# Reading an antibody interface on an AlpA-family regulator

The target is an AlpA-family transcriptional regulator from Acinetobacter, or possibly one domain of it.

Target sequence: MISNTAFDIVVNGIVLKPLRLKKKEVCDYLEFSVEQLRKVSMNDESFPRPIKTGSTRQSGVYYDFNEITVWKEKNYGK

The binder is an antibody Fv, with heavy (HC) and light (LC) variable domains numbered sequentially along each chain.

Starting design: VH: QVQLVQSGAEVKKPGSSVKVSCKASGGALKFYFHGWVRQAPGQGLEWMGVIFPLYDLTDYPQRFQGRVTITADESTATAYMELRSLRSDDTAVYYCARLRFGPQFGFAFAYWGQGTLVTVSS VL: DIQMTQSPSSLSASVGDRVTITCRASDMISSGFNWYQHKPGEAPKLLIYSASNHRTGVPSRFSGSGSGTDFTLTINNLQPEDFATYYCQQGQNTTTSFGGGTKVEIK

The target's site spans hydrophobic strand residues (Ile9, Val11, Ile14, Leu16), helical surfaces (Glu25, Tyr29, Phe65, Thr69, Val70, Glu73) and loops around Asn12, Lys17 and Gly77. Nothing here is measured: all structures and effects on binding are model predictions.

Each mutant is compared with the parent sequence, meaning the best design so far. Binder residues carry HC or LC; unprefixed residues are the target's.

## HC p.Leu54Ile

HC Leu54, in CDR-H2, rests against Leu19 and Phe65. What happens when its branch moves closer to the backbone?

Result: A large predicted gain, and this mutant becomes the parent sequence. HC Ile54 keeps the Leu19 contact, while HC Arg100 gains a hydrogen bond to the Lys78 backbone. The stiffer side chain may steady the loop, though local contacts do not explain so large an effect.

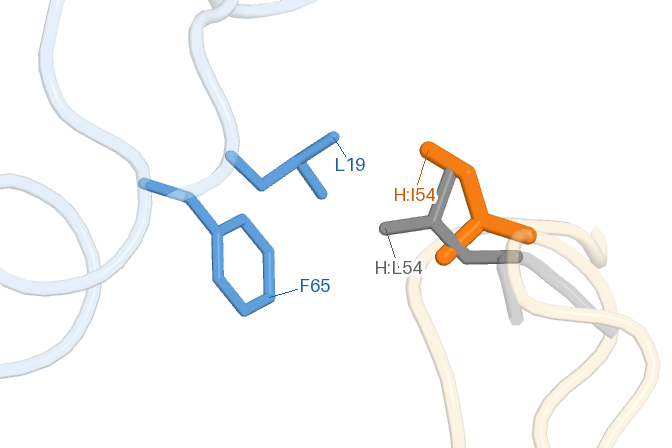
HC p.Leu54Ile beside Leu19 and Phe65, with the old side chain gray, the new one orange and target residues blue. These views use one predicted model apiece and draw its polar contacts as dashes; a bond that most other predictions lack is treated as absent in the text.

## HC p.Pro103Ile

HC Pro103, in CDR-H3, touches Phe7 and Val70. Can an open-chain hydrophobic residue do the ring's job?

Result: The substitution is expected to reduce affinity greatly. HC Ile103 makes a backbone hydrogen bond to Glu73 but gives up both contacts, and HC Phe101 leaves Thr69. Proline's constrained backbone probably helps shape the loop.

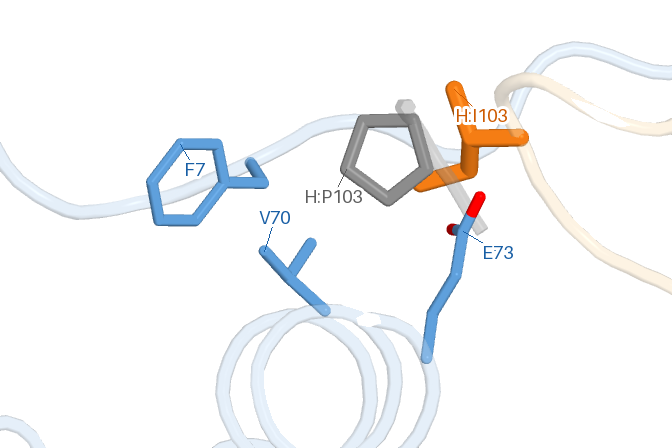
HC p.Pro103Ile with Phe7, Val70 and Glu73.

## HC p.Phe101Leu and p.Pro103Arg

In CDR-H3, HC Phe101 meets Phe7, Phe65 and Thr69, and HC Pro103 meets Phe7 and Val70. How do leucine and arginine fare in their place?

Result: The pair brings a predicted loss. Both new residues only graze the target, the binder shifts, and the salt bridge from HC Arg98 to Glu31 disappears. Removing two rings probably loosens the fit, but their effects cannot be separated.

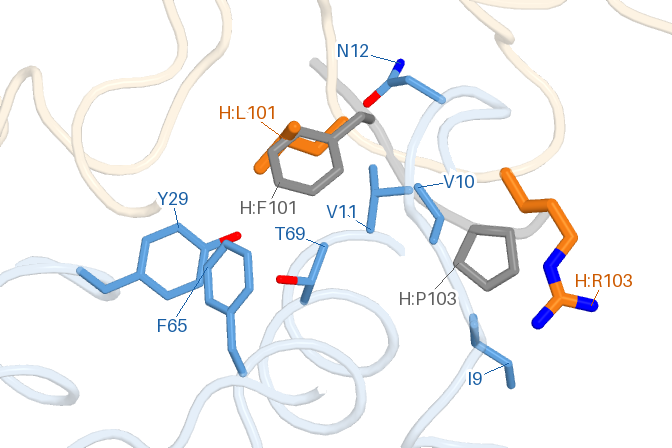
HC p.Phe101Leu and p.Pro103Arg with Val10, Tyr29, Phe65, Thr69 and nearby residues.

## HC p.Phe52Leu and p.Leu57Val

In CDR-H2, HC Phe52 contacts Ile9, Leu16 and Phe65, while HC Leu57 contacts Val11 and Leu16. What if both shrink?

Result: Together they are expected to enhance affinity, and both are carried forward. HC Leu52 just brushes Leu16, and HC Val57 retains both partners. HC Phe33 reaches Ile9 and HC Asp59 bonds to the Asn12 backbone, although HC Arg98 and HC Arg100 lose polar contacts. Less bulk may let neighbors settle against the strands; this mutant isolates neither substitution.

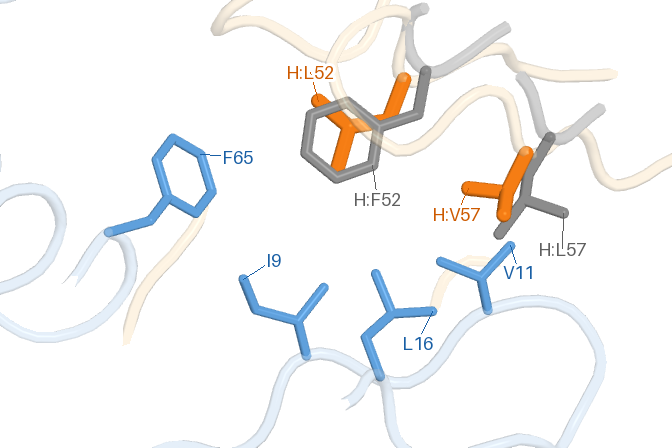
HC p.Phe52Leu and p.Leu57Val with Ile9, Val11, Leu16 and Phe65.

## LC p.Thr94Asn

LC Thr94, in CDR-L3, hydrogen-bonds to the backbone at Val10 and Asn12 and touches Val11. Is another small polar residue equivalent?

Result: Affinity is expected to fall. LC Asn94 lies against Val10 and Val11 without those hydrogen bonds. Threonine's hydroxyl and branched shape likely suit this stretch of backbone better.

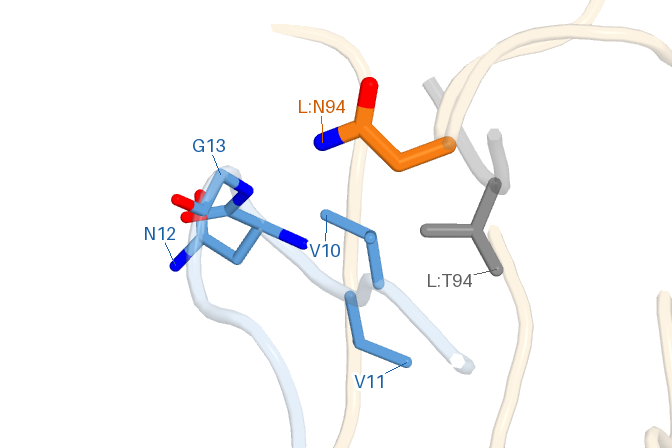
LC p.Thr94Asn with Val10, Val11, Asn12 and Gly13.

## HC p.Tyr55Gln

HC Tyr55, in CDR-H2, covers Leu16, Leu19 and Phe65 and bonds to the backbone of Lys17 and Leu19. What does a slimmer polar side chain do here?

Result: This is a predicted gain, and the mutant becomes the parent sequence. HC Gln55 keeps the Leu16 contact and the Lys17 bond. The binder shifts, moving HC Phe33 from Ile9 and Val11 to Ile14 and Leu16, and HC Leu52 closes on Leu16. The benefit may come from this reseating.

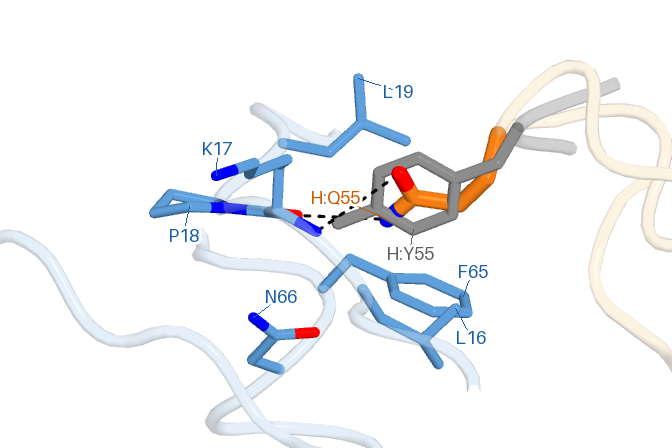
HC p.Tyr55Gln with Leu16, Lys17, Leu19, Phe65 and nearby residues.

## HC p.Pro103Ile in the current parent sequence

HC Pro103 now sits against Val70 and Glu73. How does isoleucine behave in this setting?

Result: A large predicted loss follows again. HC Ile103 touches Glu73 and bonds to it through the backbone, but misses Val70, while HC Phe33 and HC Leu52 both leave Leu16. Losses in two backgrounds support a structural role for proline.

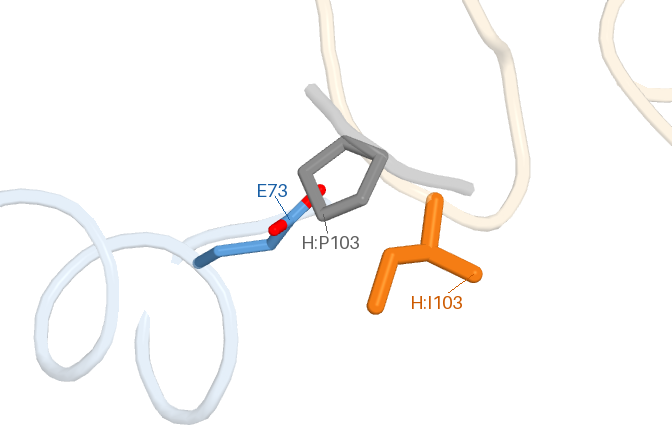
HC p.Pro103Ile near Glu73, with the old binder overlaid on the new pose.

## LC p.Thr95Val and p.Thr96Asn

These two CDR-L3 threonines only skim Asn12. How much does their identity matter?

Result: The double substitution is expected to reduce affinity sharply. Both replacements still skim Asn12, and LC Gln92 even gains a backbone-to-backbone bond with it. The contacts do not explain the loss, and neither substitution can be singled out.

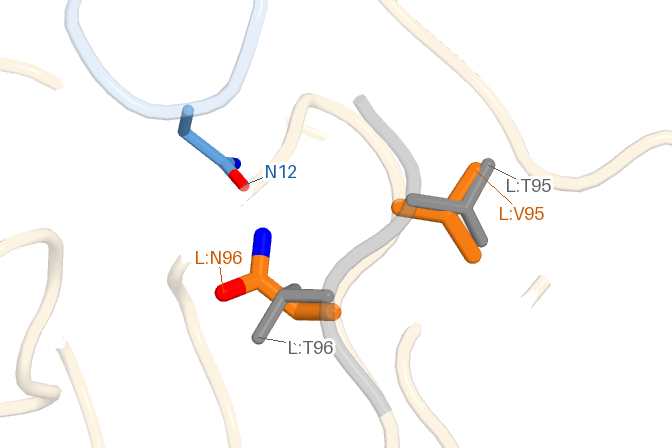
LC p.Thr95Val and p.Thr96Asn beside Asn12.

## HC p.Gln104Ser

HC Gln104, in CDR-H3, leans on Glu73 and bonds to it through its own backbone. Is a shorter side chain enough?

Result: The predicted loss is large. HC Ser104 keeps the hydrogen bond but loses the packing, and the binder shifts, parting HC Phe33 from Ile14. Glutamine's length probably helps brace the loop against the helix.

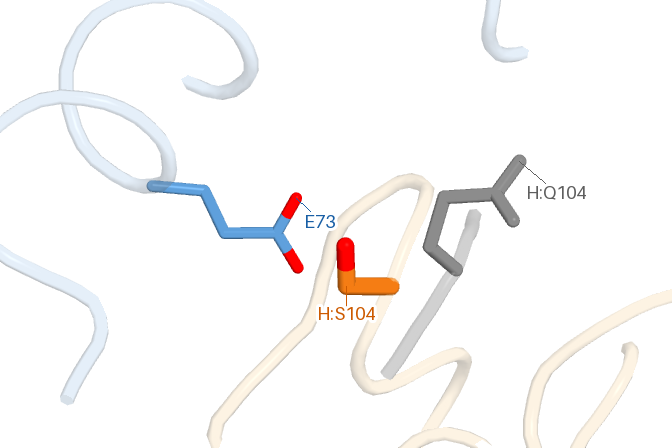
HC p.Gln104Ser beside Glu73.

## HC p.Gly102Leu

HC Gly102, in CDR-H3, has only faint contact with Val11 and Glu73. What comes of adding a hydrophobic side chain?

Result: It is expected to reduce affinity markedly. HC Leu102 reaches Val70 and Glu73, but the binder moves, and HC Phe33 loses Ile14 and Leu16. The loop may need glycine's small size or backbone freedom.

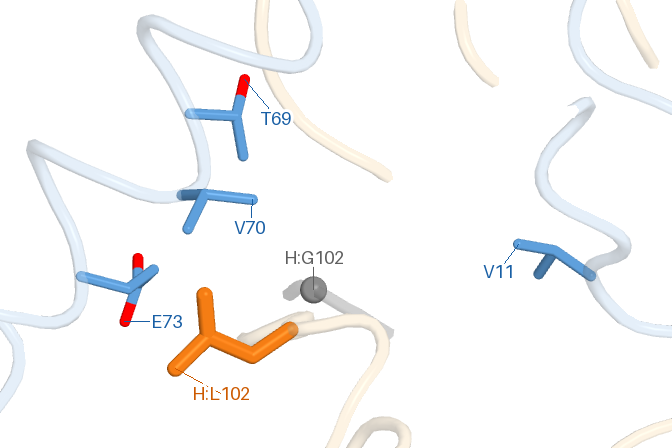
HC p.Gly102Leu with Val11, Thr69, Val70 and Glu73.

## HC p.Phe101Met

HC Phe101 now bridges Val11, Phe65 and Thr69. Can flexible methionine stand in for the ring?

Result: The mutant shows a predicted loss. HC Met101 touches Phe7, Ile9, Phe65 and Thr69, yet the pose changes and HC Tyr32 loses its bond to the Tyr29 backbone. In line with the earlier leucine-containing mutant, a rigid aromatic ring seems to position the binder better.

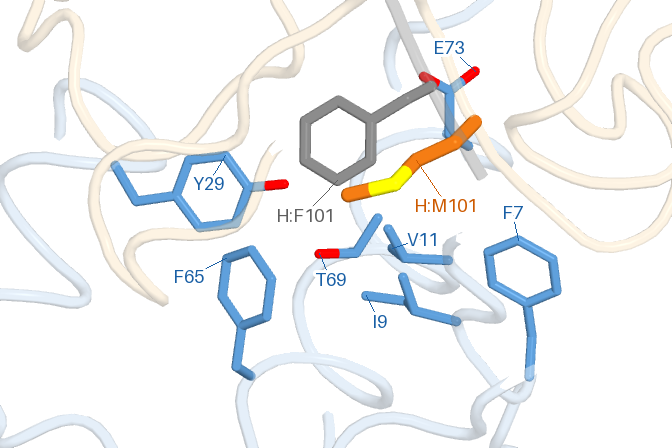
HC p.Phe101Met with Phe7, Ile9, Val11, Phe65, Thr69 and nearby residues.

## HC p.Val57Leu

HC Val57 now rests on Ile14. What does restoring the starting leucine do?

Result: The reversal is expected to reduce affinity substantially. HC Leu57 still touches Ile14, but HC Leu52 loses Leu16 and LC Asn93 loses its bond to Asn12. Extra length probably crowds the strand, suggesting that valine contributed to the earlier paired gain.

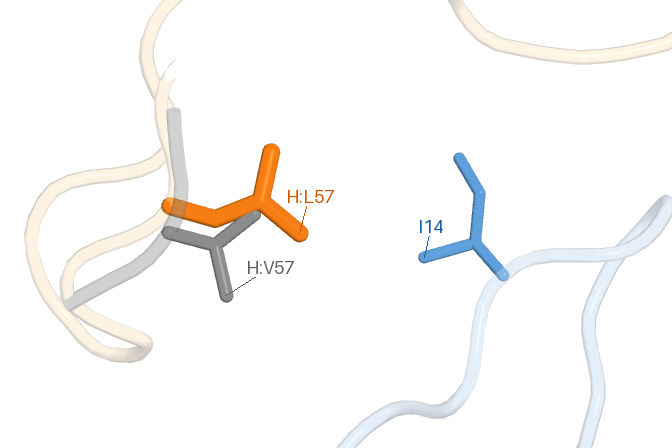
HC p.Val57Leu beside Ile14.

## LC p.Thr94Leu

LC Thr94 now makes backbone hydrogen bonds with Asn12 and touches Gly13. How does a hydrophobic replacement compare?

Result: It gives a large predicted loss. LC Leu94 finds Ile14 but drops the Asn12 bonds, as does neighboring LC Asn93. As with asparagine, packing apparently cannot repay the hydrogen bonds that threonine supports.

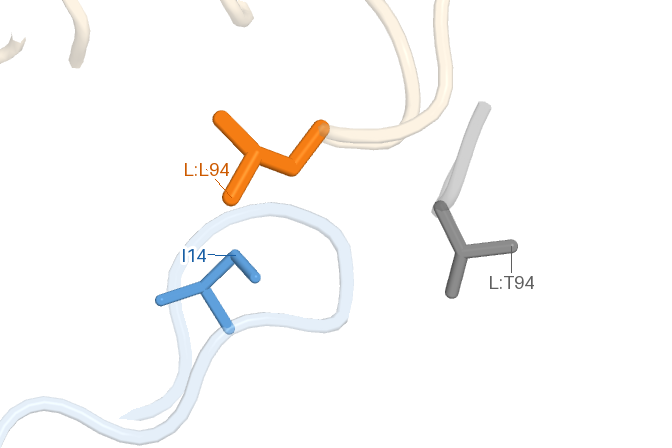
LC p.Thr94Leu near Ile14, with the old binder overlaid on the new pose.

## LC p.Tyr49Lys

LC Tyr49, a framework residue, is now only in glancing contact with Lys78. What does a positive charge do here?

Result: Affinity is expected to drop steeply. LC Lys49 hardly reaches Gly77 and Lys78, and the binder shifts, taking HC Phe33 off Ile14 and Leu16. Repulsion from Lys78 or lost aromatic support for CDR-H3 could be responsible.

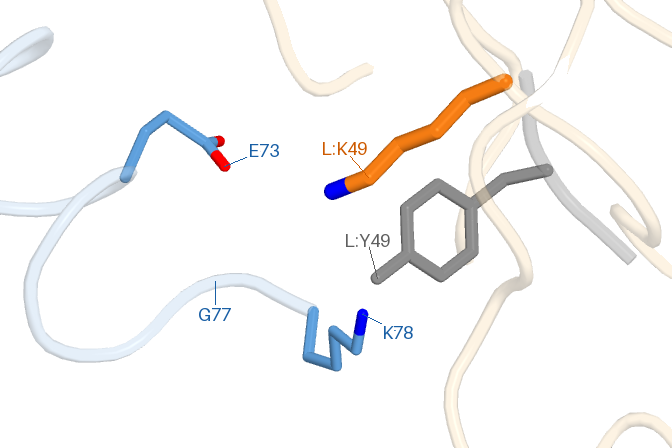
LC p.Tyr49Lys with Glu73, Gly77 and Lys78.

## HC p.Arg100Lys and LC p.Gly91Leu

HC Arg100, in CDR-H3, bonds to the Gly77 backbone, and LC Gly91, in CDR-L3, lies just within reach of Asn12. How does the interface respond to changing both?

Result: The combination is a large predicted loss. HC Lys100 keeps the bond and nestles against Gly77, while LC Leu91 has no stable target contact. LC Gln92 and LC Asn93 release Asn12, and HC Arg98 releases Glu31. Leucine may distort CDR-L3, but neither substitution is tested alone.

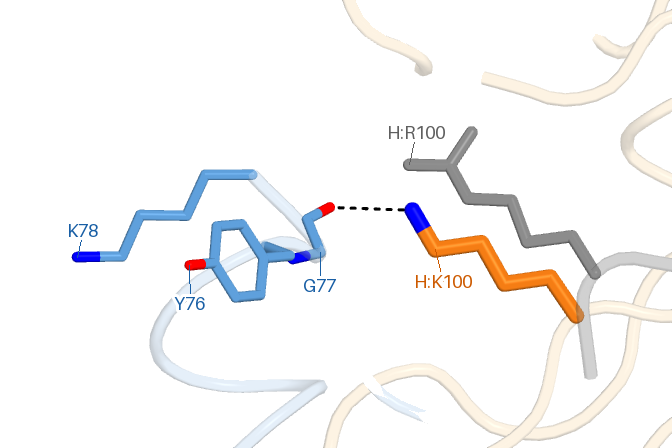
HC p.Arg100Lys with Tyr76, Gly77 and Lys78.

## HC p.Phe31Leu

HC Phe31, in CDR-H1, lies across Glu25, Asp28 and Tyr29. Does this helix distinguish aromatic from aliphatic?

Result: Leucine is expected to reduce affinity considerably. HC Leu31 keeps Glu25 and Tyr29 and trades Asp28 for Leu21 and Phe65, while HC Phe101 loses Val11. A flat ring probably covers the helix surface better.

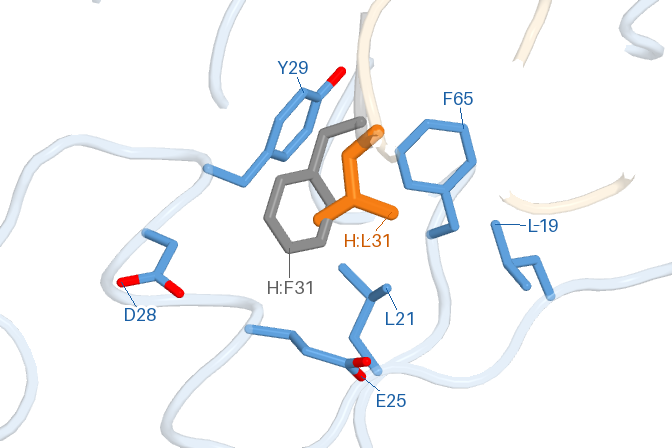
HC p.Phe31Leu with Leu21, Glu25, Asp28, Tyr29, Phe65 and nearby Leu19.

## HC p.Gly106Ala

HC Gly106, in CDR-H3, passes lightly by Val11 and Asn12. What difference does a methyl group make?

Result: The outcome is a large predicted loss. HC Ala106 still brushes Val11, but HC Gln104 and HC Phe105 lose their backbone bonds to Glu73. HC Arg100 gains a salt bridge there while HC Arg98 loses its own to Glu31. Glycine likely permits the loop shape those backbone bonds need.

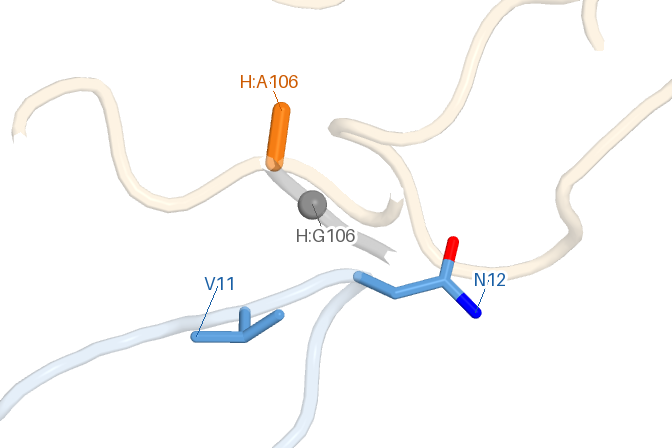
HC p.Gly106Ala with Val11 and Asn12.

## HC p.Phe105Val

HC Phe105, in CDR-H3, spans Glu73 and Gly77, with a backbone hydrogen bond to Glu73. How does compact valine fit?

Result: It is expected to reduce affinity. HC Val105 still touches Glu73 but loses the bond and Gly77, and the shifted binder makes less contact with Ile14 and Leu16. Valine is probably too short to span the helix end.

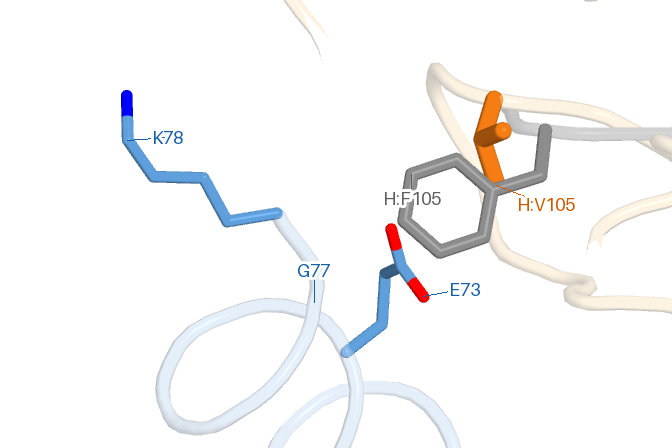
HC p.Phe105Val with Glu73, Gly77 and Lys78.

## What this target wants from a binder

The best design carries HC p.Phe52Leu, p.Leu54Ile, p.Tyr55Gln and p.Leu57Val, all in CDR-H2. It shows a large predicted gain over the start, with a confidently modelled interface.

Final design: VH: QVQLVQSGAEVKKPGSSVKVSCKASGGALKFYFHGWVRQAPGQGLEWMGVILPIQDVTDYPQRFQGRVTITADESTATAYMELRSLRSDDTAVYYCARLRFGPQFGFAFAYWGQGTLVTVSS VL: DIQMTQSPSSLSASVGDRVTITCRASDMISSGFNWYQHKPGEAPKLLIYSASNHRTGVPSRFSGSGSGTDFTLTINNLQPEDFATYYCQQGQNTTTSFGGGTKVEIK

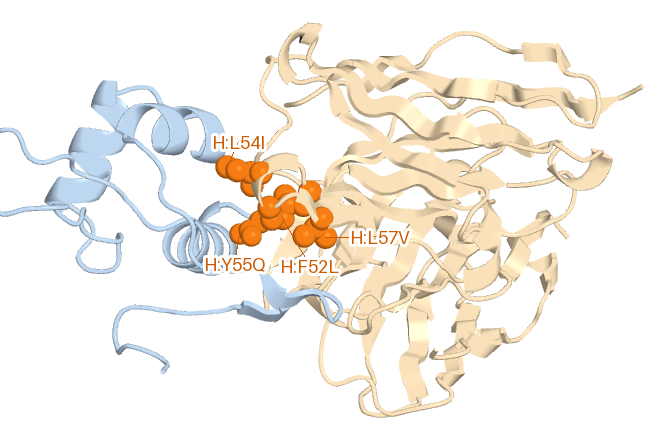
The final complex, with the target pale blue, the binder pale orange and side chains that differ from the start as orange spheres.

Against Ile14, Leu16 and Leu19, the predictions favor modest aliphatic side chains: HC Ile54, HC Val57 and HC Leu52, the last tested only in a pair. HC Gln55 supplies a hydrogen bond to the Lys17 backbone, and HC Phe33 lies against Ile14 and Leu16.

On the helices, they favor aromatic rings: HC Phe31 at Tyr29, HC Phe101 at Phe65 and Thr69, and HC Phe105 at Glu73 and Gly77. HC Gly102, HC Pro103 and HC Gly106 appear to shape CDR-H3 for its backbone bonds to Glu73, with HC Gln104 adding packing. At Asn12, they favor LC Thr94 and its backbone hydrogen bonds. Salt bridges from HC Lys30 to Glu25 and HC Arg98 to Glu31 are also modelled, though neither position is varied.

The predictions argue against enlarging the CDR-H3 glycines, replacing its proline or these aromatic rings, lengthening HC Val57, putting lysine at LC position 49, and giving up hydrogen bonds at Asn12 for extra packing.